The target is UPF0235 protein BJP36_29955, a bacterial protein, and the sequence used here may be a single domain of it.

Target sequence: MKRRVQVKPNSKHQKIEDSDDGTLKVHLKSPPVDGKANQELIELLAQRFKVPKSRIQIKSGLSSRNKLIEINTNA

Its site combines a helix and the loop that follows with neighboring strands and the C-terminal tail, mixing hydrophobic patches with charged side chains. The binder is a nanobody (VHH).

Starting design: EVQLVESGGGLVQPGGSLTLSCAASGFTFSRTMMAWYRQAPGKKRELVAFIDSSGNSAYMDSVKGRFTISRDNAKNSVYLQMNSLRAEDTAVYYCAALGSSRLEPSWGQGTLVTVSS

Backbone model:
């Protein structure tokens, strides 16, 4: 399943907000450097969807705040 | 407070069908992604299906074409239609809310589905 994500790095608190259009706004503590924000994003989404981290893939927008995420439901 | 109440589980023969229901309260259901998970004895809880607030759905591969997730925002309810049931579908099925105020899913108590001849 694919989901659009808008990342807000350097936040005081981790938070996931649902938008009316199905986009997730994800607040991360990590800075947007050296893949730290991407690693935290994957961890948070794995927690939200209760799936292993390996099921969360950033399909596009690796260096962008606007990302396309795939949640792989296969074993 | 978030409340999720599953029903509709039971004993069914292989090839049979069941419809699970989940009544939800305590949150804005129409804006919340909902899901069904299942846990077989001795195994980890696994995702079965998602449905977002717009009604877009996704399924684990082993249930595609057999299971259908749906929602009724007027009744604050989510459903799982299970067809062509197999022994490996035997599990406790959990309704989950994936867009409440928590990072972790909110869970119901579960409903048991047993597929046995």
């Amino acid at each position: 399943m694919k989901r659009r994500v808008q990342v807000k790095p350097n936040s005081k608190h981790q938070k996931i907000e649902d938008s009316d259009d199905g986009t997730l706004k994800v607040h991360l503590k990590s800075p947007p450097v050296d893949g730290k924000a991407n690693q935290e994003l994957i961890e948070l989404l794995a927690q939200r969807f209760k799936v292993p981290k390996s099921r969360i893939q950033i399909k596009s927008g690796l260096s962008s705040r606007n990302k396309l995420i795939e949640i792989n439901t296969n074993a | 407070e978030v409340q999720l109440v599953e029903s509709g589980g039971g004993l069914v023969q292989p090839g049979g069908s069941l419809t699970l229901s989940c009544a939800a309260s305590g949150f804005t259901f129409s804006r919340t992604m909902m899901a069904w998970y299942r846990q077989a004895p001795g195994k980890k809880r696994e995702l079965v299906a998602f449905i977002d607030s717009s009604g877009n759905s996704a399924y684990m591969d082993s249930v595609k074409g057999r299971f259908t997730i749906s929602r009724d925002n007027a009744k604050n309810s989510v459903y799982l239609q299970m067809n062509s049931l197999r022994a490996e579908d035997t599990a406790v099925y959990y309704c989950a809310a994936l867009g409440s105020s928590r990072l972790e899913p909110s869970w119901g108590q579960g409903t048991l589905v047993t597929v046995s001849s």

Numbering is sequential along each chain. At the start, the binder's CDR3 lies against target Lys15, Ile16 and the stretch from Leu44 to Lys50, while CDR1 and CDR2 reach target Met1, Arg3, Asp20 and Phe49. The framework also takes part, with Tyr37 and Trp107 against target Lys50 and Leu47 against target Val51. All structures and outcomes here are model predictions, and none has been checked by experiment.

The first candidate carries M33V in CDR1, where methionine rests against target Phe49. The substitution is predicted to reduce affinity for the target. The model cannot place the variant reliably, so there are no new contacts to read. A short, branched valine may lack the reach to cover the aromatic ring. The starting design remains the running best.

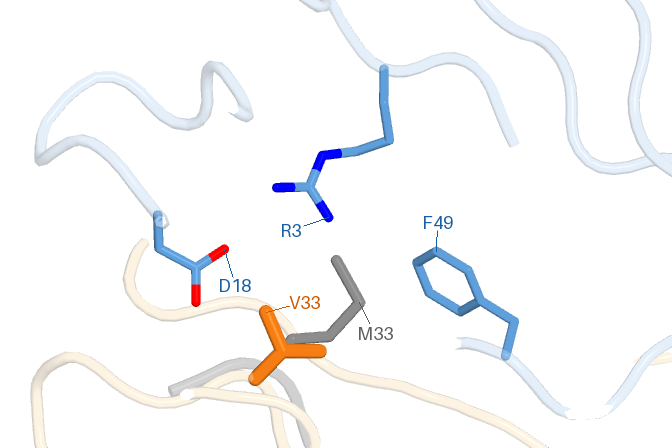
M33V is shown near target Arg3, Asp18 and Phe49, with the old side chain in gray, the new one in orange and target residues in blue. The close-ups each come from a single predicted structure, whose polar contacts are dashed; a bond that most other predictions lack is treated as absent in the text.

R31W/L103R changes two loops. In CDR1, Arg31 forms a salt bridge with target Asp20, and in CDR3, Leu103 nestles among target Lys15, Ile16 and Leu44. The pair is predicted to weaken binding, and no dependable binding geometry emerges. Tryptophan cannot keep the salt bridge, and arginine brings charge to a largely hydrophobic contact, so either could be responsible.

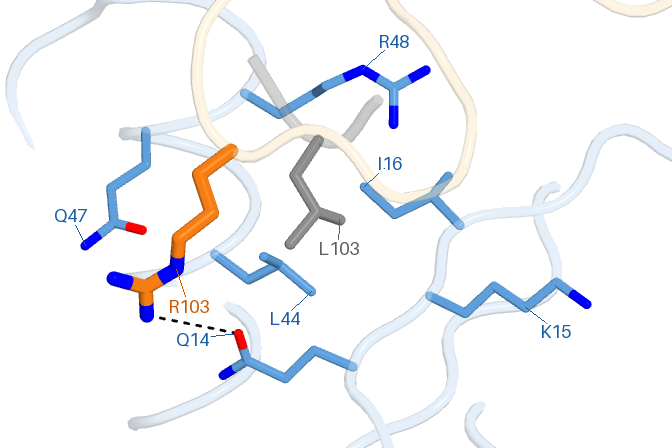
L103R is shown with target Gln14, Lys15, Ile16, Leu44, Gln47 and Arg48.

L103P/E104G replaces the same leucine and its neighbor Glu104, which hydrogen-bonds to target Gln47 and forms a salt bridge with target Lys50. The model says this weakens the interface, and it offers no trustworthy pose. Proline restricts the backbone while glycine loosens it and removes a side chain, so the loop may lose its shape along with its contacts.

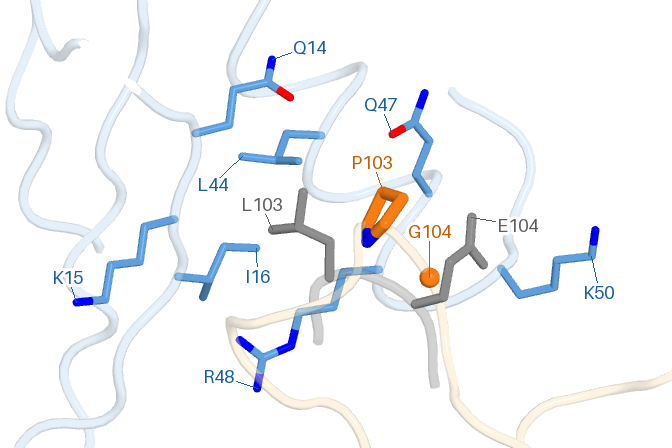
L103P/E104G is shown with target residues including Ile16, Leu44, Gln47 and Lys50.

R102F/P105A also lies in CDR3. Arg102 hydrogen-bonds through its backbone to target Arg48, and Pro105 leans on target Lys50. The double substitution is predicted to be roughly neutral for affinity and is not kept. The binder shifts, leaving Phe102 grazing target Lys50 and Ala105 without a steady partner. The salt bridge to target Asp20 is among the losses, but binder Ser53, Ser54 and Asn56 gain hydrogen bonds to target Asp18 or Asp20, which may compensate.

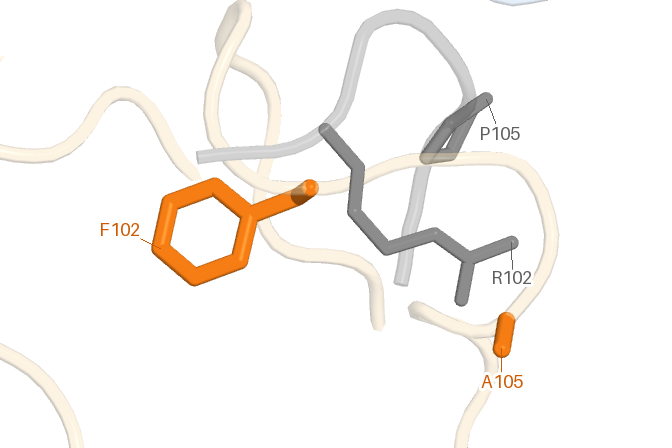
R102F/P105A is shown with the old binder laid onto the new pose and no target residue near enough to draw.

D52E/E104R alters two acidic residues: Asp52 in CDR2, which pairs with target Arg3, and Glu104, which pairs with target Lys50. Predicted binding weakens sharply, and the model finds no convincing placement. Glutamate keeps its charge but may be too long for the first pairing, while arginine would face a like charge in the second. Their separate costs are unknown.

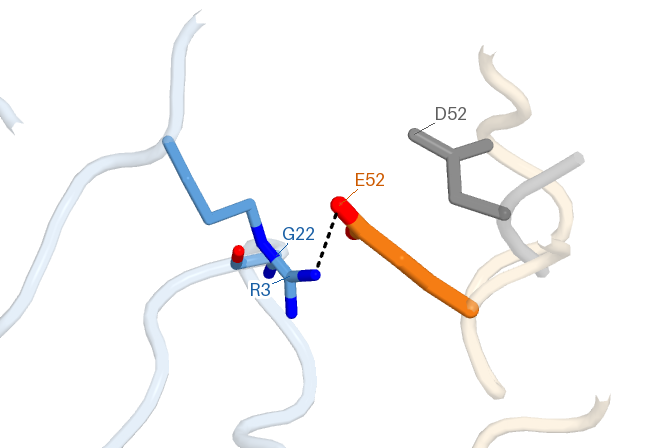
D52E is shown beside target Arg3 and Gly22.

S57L changes a CDR2 serine that has no lasting contact with the target. The model says the interface stays about as strong. Leucine finds no steady partner either, and neighboring Ala58 loses its contact with target Met1. Added hydrophobic surface probably offers little when it has nothing to cover. The starting design is still the running best.

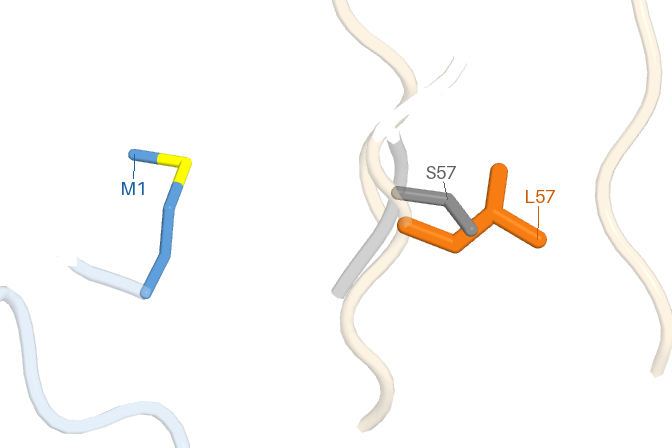
S57L is shown with target Met1.

A58F/E104H changes Ala58, which touches target Met1, and Glu104, the partner of target Gln47 and Lys50. The double substitution is predicted to enhance affinity, and this candidate becomes the running best. Phe58 lies against target Met1, and His104 stays against target Gln47 without the earlier hydrogen bond or salt bridge. Binder Leu103 also reaches target Gln14, while Met33, Asp52 and Leu98 each give up a contact. The phenyl ring may bury more of the target methionine, although either mutation could supply the gain.

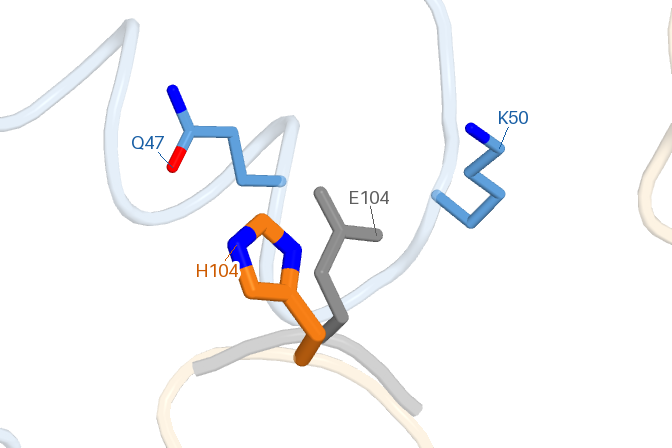
E104H is shown with target Gln47 and Lys50.

F58A/G99P removes that ring from target Met1 and replaces a CDR3 glycine that only skims target Asp18 and Arg48. The pair is predicted to weaken binding and is dropped. Ala58 still touches target Met1, the backbones of Pro99 and Leu98 bond to target Arg48, and binder Met33 and Leu47 gain packing. These added contacts do not explain the decline, which might reflect the smaller side chain at 58 or strain from proline.

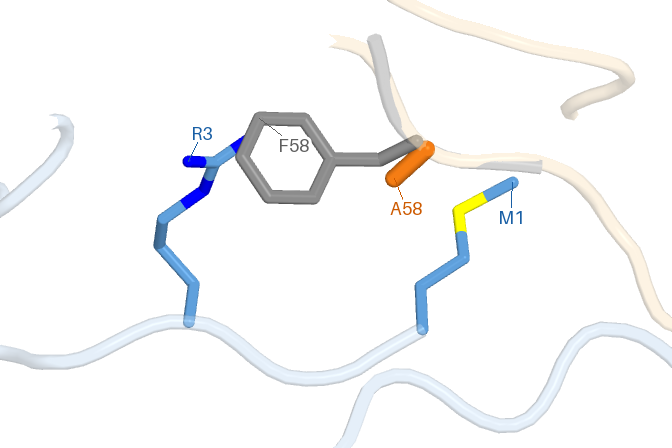
F58A is shown near target Met1 and Arg3, with the old binder laid onto the new pose.

S101Y/L103I changes Ser101, at the fringe of target Ile16 and Asp18, and Leu103, seated on target Gln14, Lys15, Ile16 and Leu44. The model says the pair strengthens the interface, and both mutations carry forward. Tyr101 only brushes target Ile16. Ile103 holds the same patch except for Lys15 and adds a backbone hydrogen bond to target Arg48. Isoleucine preserves a hydrophobic side chain of leucine's size, which plausibly suits this patch, but its contribution cannot be separated from the tyrosine's.

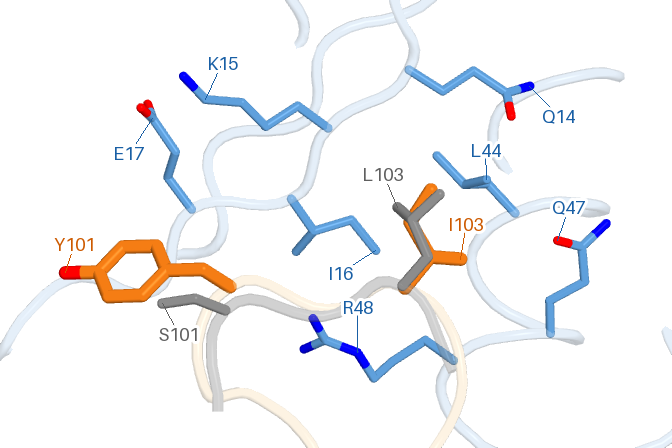
S101Y/L103I is shown with target residues including Gln14, Ile16, Glu17, Leu44 and Arg48.

G99V acts alone on the glycine lying loosely beside target Asp18 and Arg48. The substitution is predicted to enhance affinity and joins the running best. The backbones of Val99 and Leu98 now bond to target Arg48, while that of Ile103 lets go. Binder Ser100 settles against target Asp18 and hydrogen-bonds to its backbone. Because the gains involve main chain and neighbors, valine probably steadies a useful loop shape. Proline made the same bonds to the arginine, but came with a second mutation.

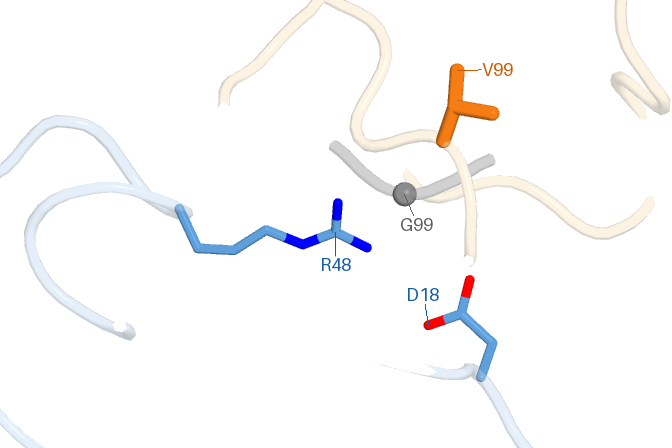
G99V is shown with target Asp18 and Arg48.

Y101D/P105E puts two acids into CDR3. In the running best, Tyr101 now pairs backbone to backbone with target Ile16 and both touches and hydrogen-bonds to target Glu17, while Pro105 rests on target Arg48. The mutations are predicted to weaken binding greatly, leaving no reliable pose. Asp101 may be repelled by target Glu17 and Asp18, and losing the proline may loosen the loop.

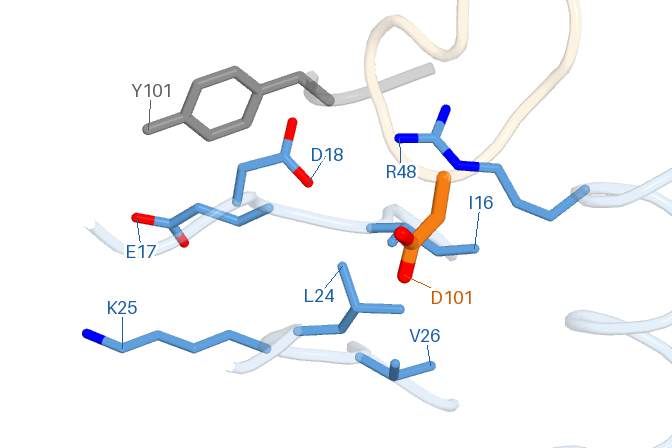
Y101D is shown with the variant laid onto the earlier design's pose, near target residues including Ile16, Glu17, Asp18 and Arg48.

D52I/V99A replaces the aspartate paired with target Arg3 and the valine whose backbone bonds to target Arg48. The model says the interface becomes much weaker. Ala99 keeps the backbone bond, but Ile52 makes only glancing contact with target Arg3, Asp18 and Gly22. Binder Arg31 loses its salt bridge, Ser100 its packing and Tyr101 its bond to target Glu17. Leaving the target arginine without its acidic partner is a likely cost, and alanine may also support the loop less well.

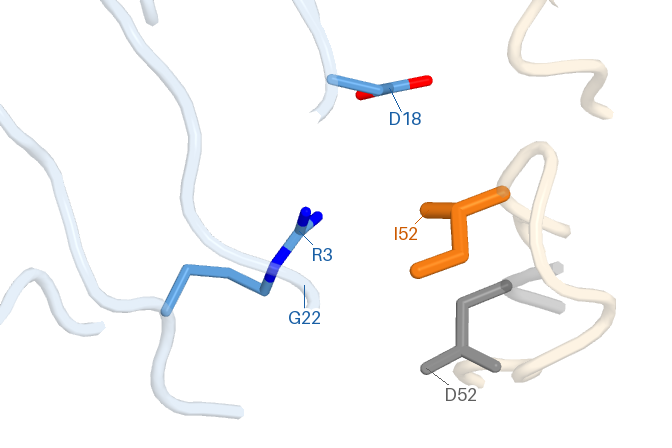
D52I is shown with target Arg3, Asp18 and Gly22.

M33R/F58G changes two residues that now cover target Met1, with Met33 also touching target Phe49. The double substitution is predicted to reduce affinity severely. Arg33 still reaches target Phe49 but places its positive charge near target Arg3, and Gly58 has no stable contact. Binder Leu47, Phe50 and Asp61 lose contacts too. Charge repulsion and lost hydrophobic cover could both contribute.

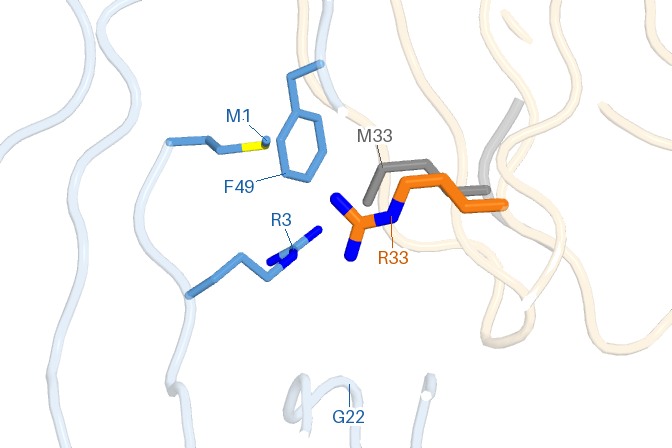
M33R is shown with target Met1, Arg3, Gly22 and Phe49.

S100Y replaces the serine that sits against target Asp18 and bonds to its backbone. This single mutation is predicted to weaken binding by a large margin. Tyr100 lies against target Glu17 and Asp18, but the serine's hydrogen bond is gone, as is the one from binder Tyr101 to target Glu17. A small hydroxyl side chain seems to fit close to the target backbone in a way that a bulky ring cannot.

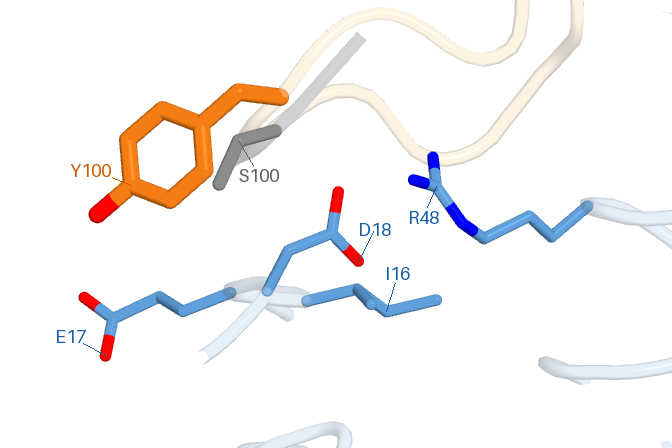
S100Y is shown with target Ile16, Glu17, Asp18 and Arg48.

S100R exchanges the same serine, the partner of target Asp18, for a long, positive side chain. The model says it weakens the interface. Arg100 touches the aspartate without forming a salt bridge, and the same hydrogen bonds disappear as with tyrosine. Flexibility or the acidic surroundings may explain the milder penalty, but fit appears to matter more here than opposite charge.

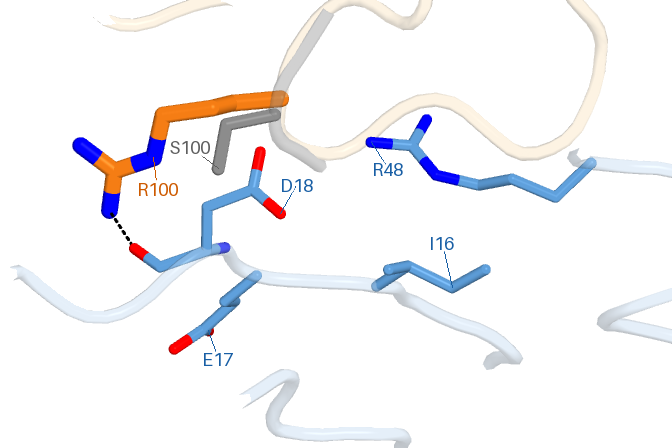
S100R is shown beside target Ile16, Glu17, Asp18 and Arg48.

F58Q/V99Y replaces the ring on target Met1 and the valine bonded through its backbone to target Arg48. The double substitution is predicted to reduce affinity greatly. Gln58 hydrogen-bonds to the backbone of target Lys2, and Tyr99 keeps the valine's bond. Packing rearranges elsewhere: binder Leu47 moves from target Val51 to Met1, binder Met33 leaves that methionine, and Arg31 loses its salt bridge. A polar contact may be a poor exchange for the ring, or the bulk at 99 may displace the binder.

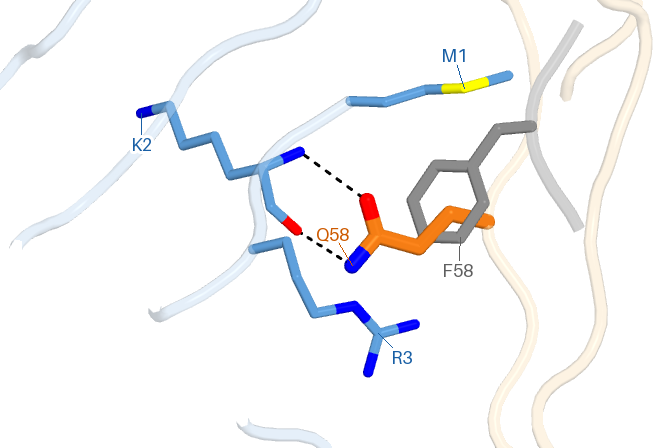
F58Q is shown with target Met1, Lys2 and Arg3.

M33Q/F58A changes Met33, on target Met1 and Phe49, together with Phe58, also on target Met1. Predicted binding is far weaker. Gln33 trades the methionine's packing for hydrogen bonds to target Arg3 and Asp18, and binder Asp52 loses its salt bridge to that arginine. Ala58 still touches target Met1. Glutamine may disturb the existing charge pair while both mutations thin the hydrophobic cover.

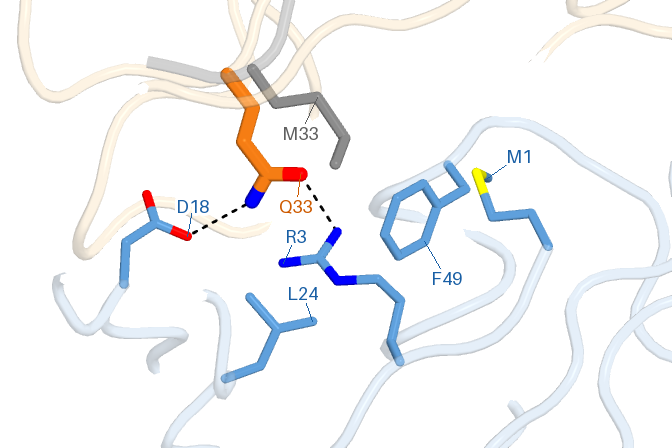
M33Q is shown with target Met1, Arg3, Asp18, Leu24 and Phe49.

R31K swaps one positive side chain for another at the salt bridge with target Asp20. The model says the interface is about as strong as before, and the running best keeps its arginine. Lys31 only grazes target Asp18 and Asp20. This suggests that the exact salt bridge contributes little, or that a positive charge near these acids is enough.

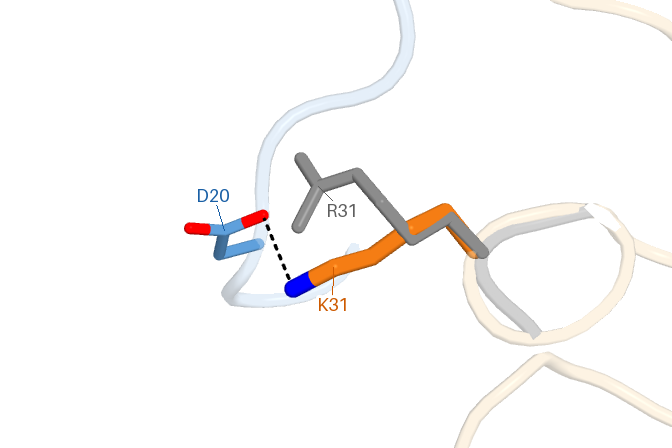
R31K is shown with target Asp20.

Y59F/S100R removes the hydroxyl from CDR2 Tyr59, which lightly touches target Thr73, and again replaces the serine bonded to target Asp18. The double substitution is predicted to reduce affinity. Phe59 remains at the margin, and Arg100 only skims target Ile16, Asp18 and Arg48. Binder Tyr101 again loses its bond to target Glu17, and Met33 slips off target Met1. The outcome resembles that of S100R alone, so the arginine probably accounts for most of it.

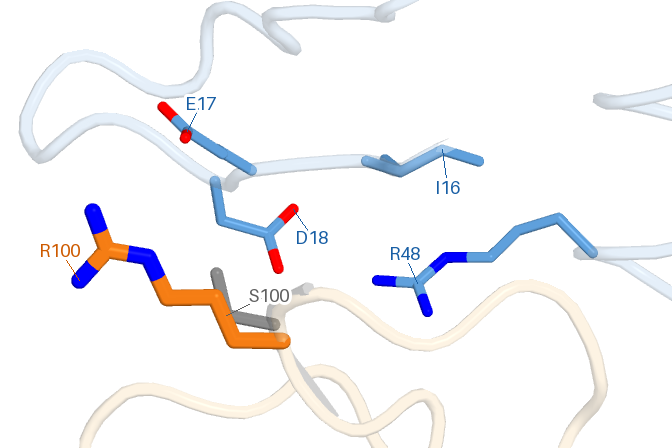
S100R is shown in this candidate with target Ile16, Glu17, Asp18 and Arg48.

The best design overall carries A58F/G99V/S101Y/L103I/E104H. It is predicted to bind far better than the starting design, and its interface is modelled with confidence.

Final design: EVQLVESGGGLVQPGGSLTLSCAASGFTFSRTMMAWYRQAPGKKRELVAFIDSSGNSFYMDSVKGRFTISRDNAKNSVYLQMNSLRAEDTAVYYCAALVSYRIHPSWGQGTLVTVSS

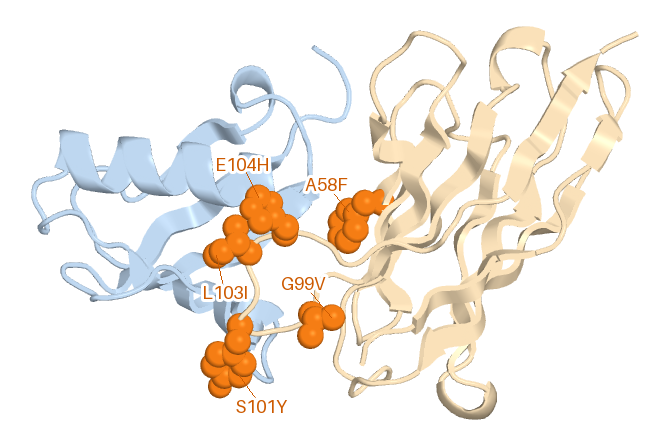
The whole final complex is shown with the target in pale blue, the binder in pale orange and the side chains that differ from the start as orange spheres.

The predictions favor a binder whose CDR3 presents its backbone to target Arg48, here through Leu98, Val99 and Arg102, with valine preferred over glycine at 99. They favor a small serine at 100 against the backbone of target Asp18. Tyr101 along target Ile16 and Glu17 and an aliphatic Ile103 on target Ile16 and Leu44 are supported as a pair, as are Phe58 and His104, so an acid at 104 is not required.

On the other side of the site, the predictions favor hydrophobic cover for target Met1 and Phe49 from binder Met33, Phe50 and Phe58, with an aspartate at 52 facing target Arg3. Arginine and lysine serve about equally at 31. Framework Tyr37, Leu47 and Trp107 line the target loop around Lys50 and Val51, although they were never varied.

The clearest things to avoid are bulky residues at binder position 100 and a short valine at 33. Paired mutations also argue, less directly, against polar or charged residues at 33, small or polar ones at 58, replacing Asp52, arginine or proline at 103, and acids at 101 and 105. New hydrogen bonds do not by themselves improve predicted binding when they come at the expense of this packing and charge pairing.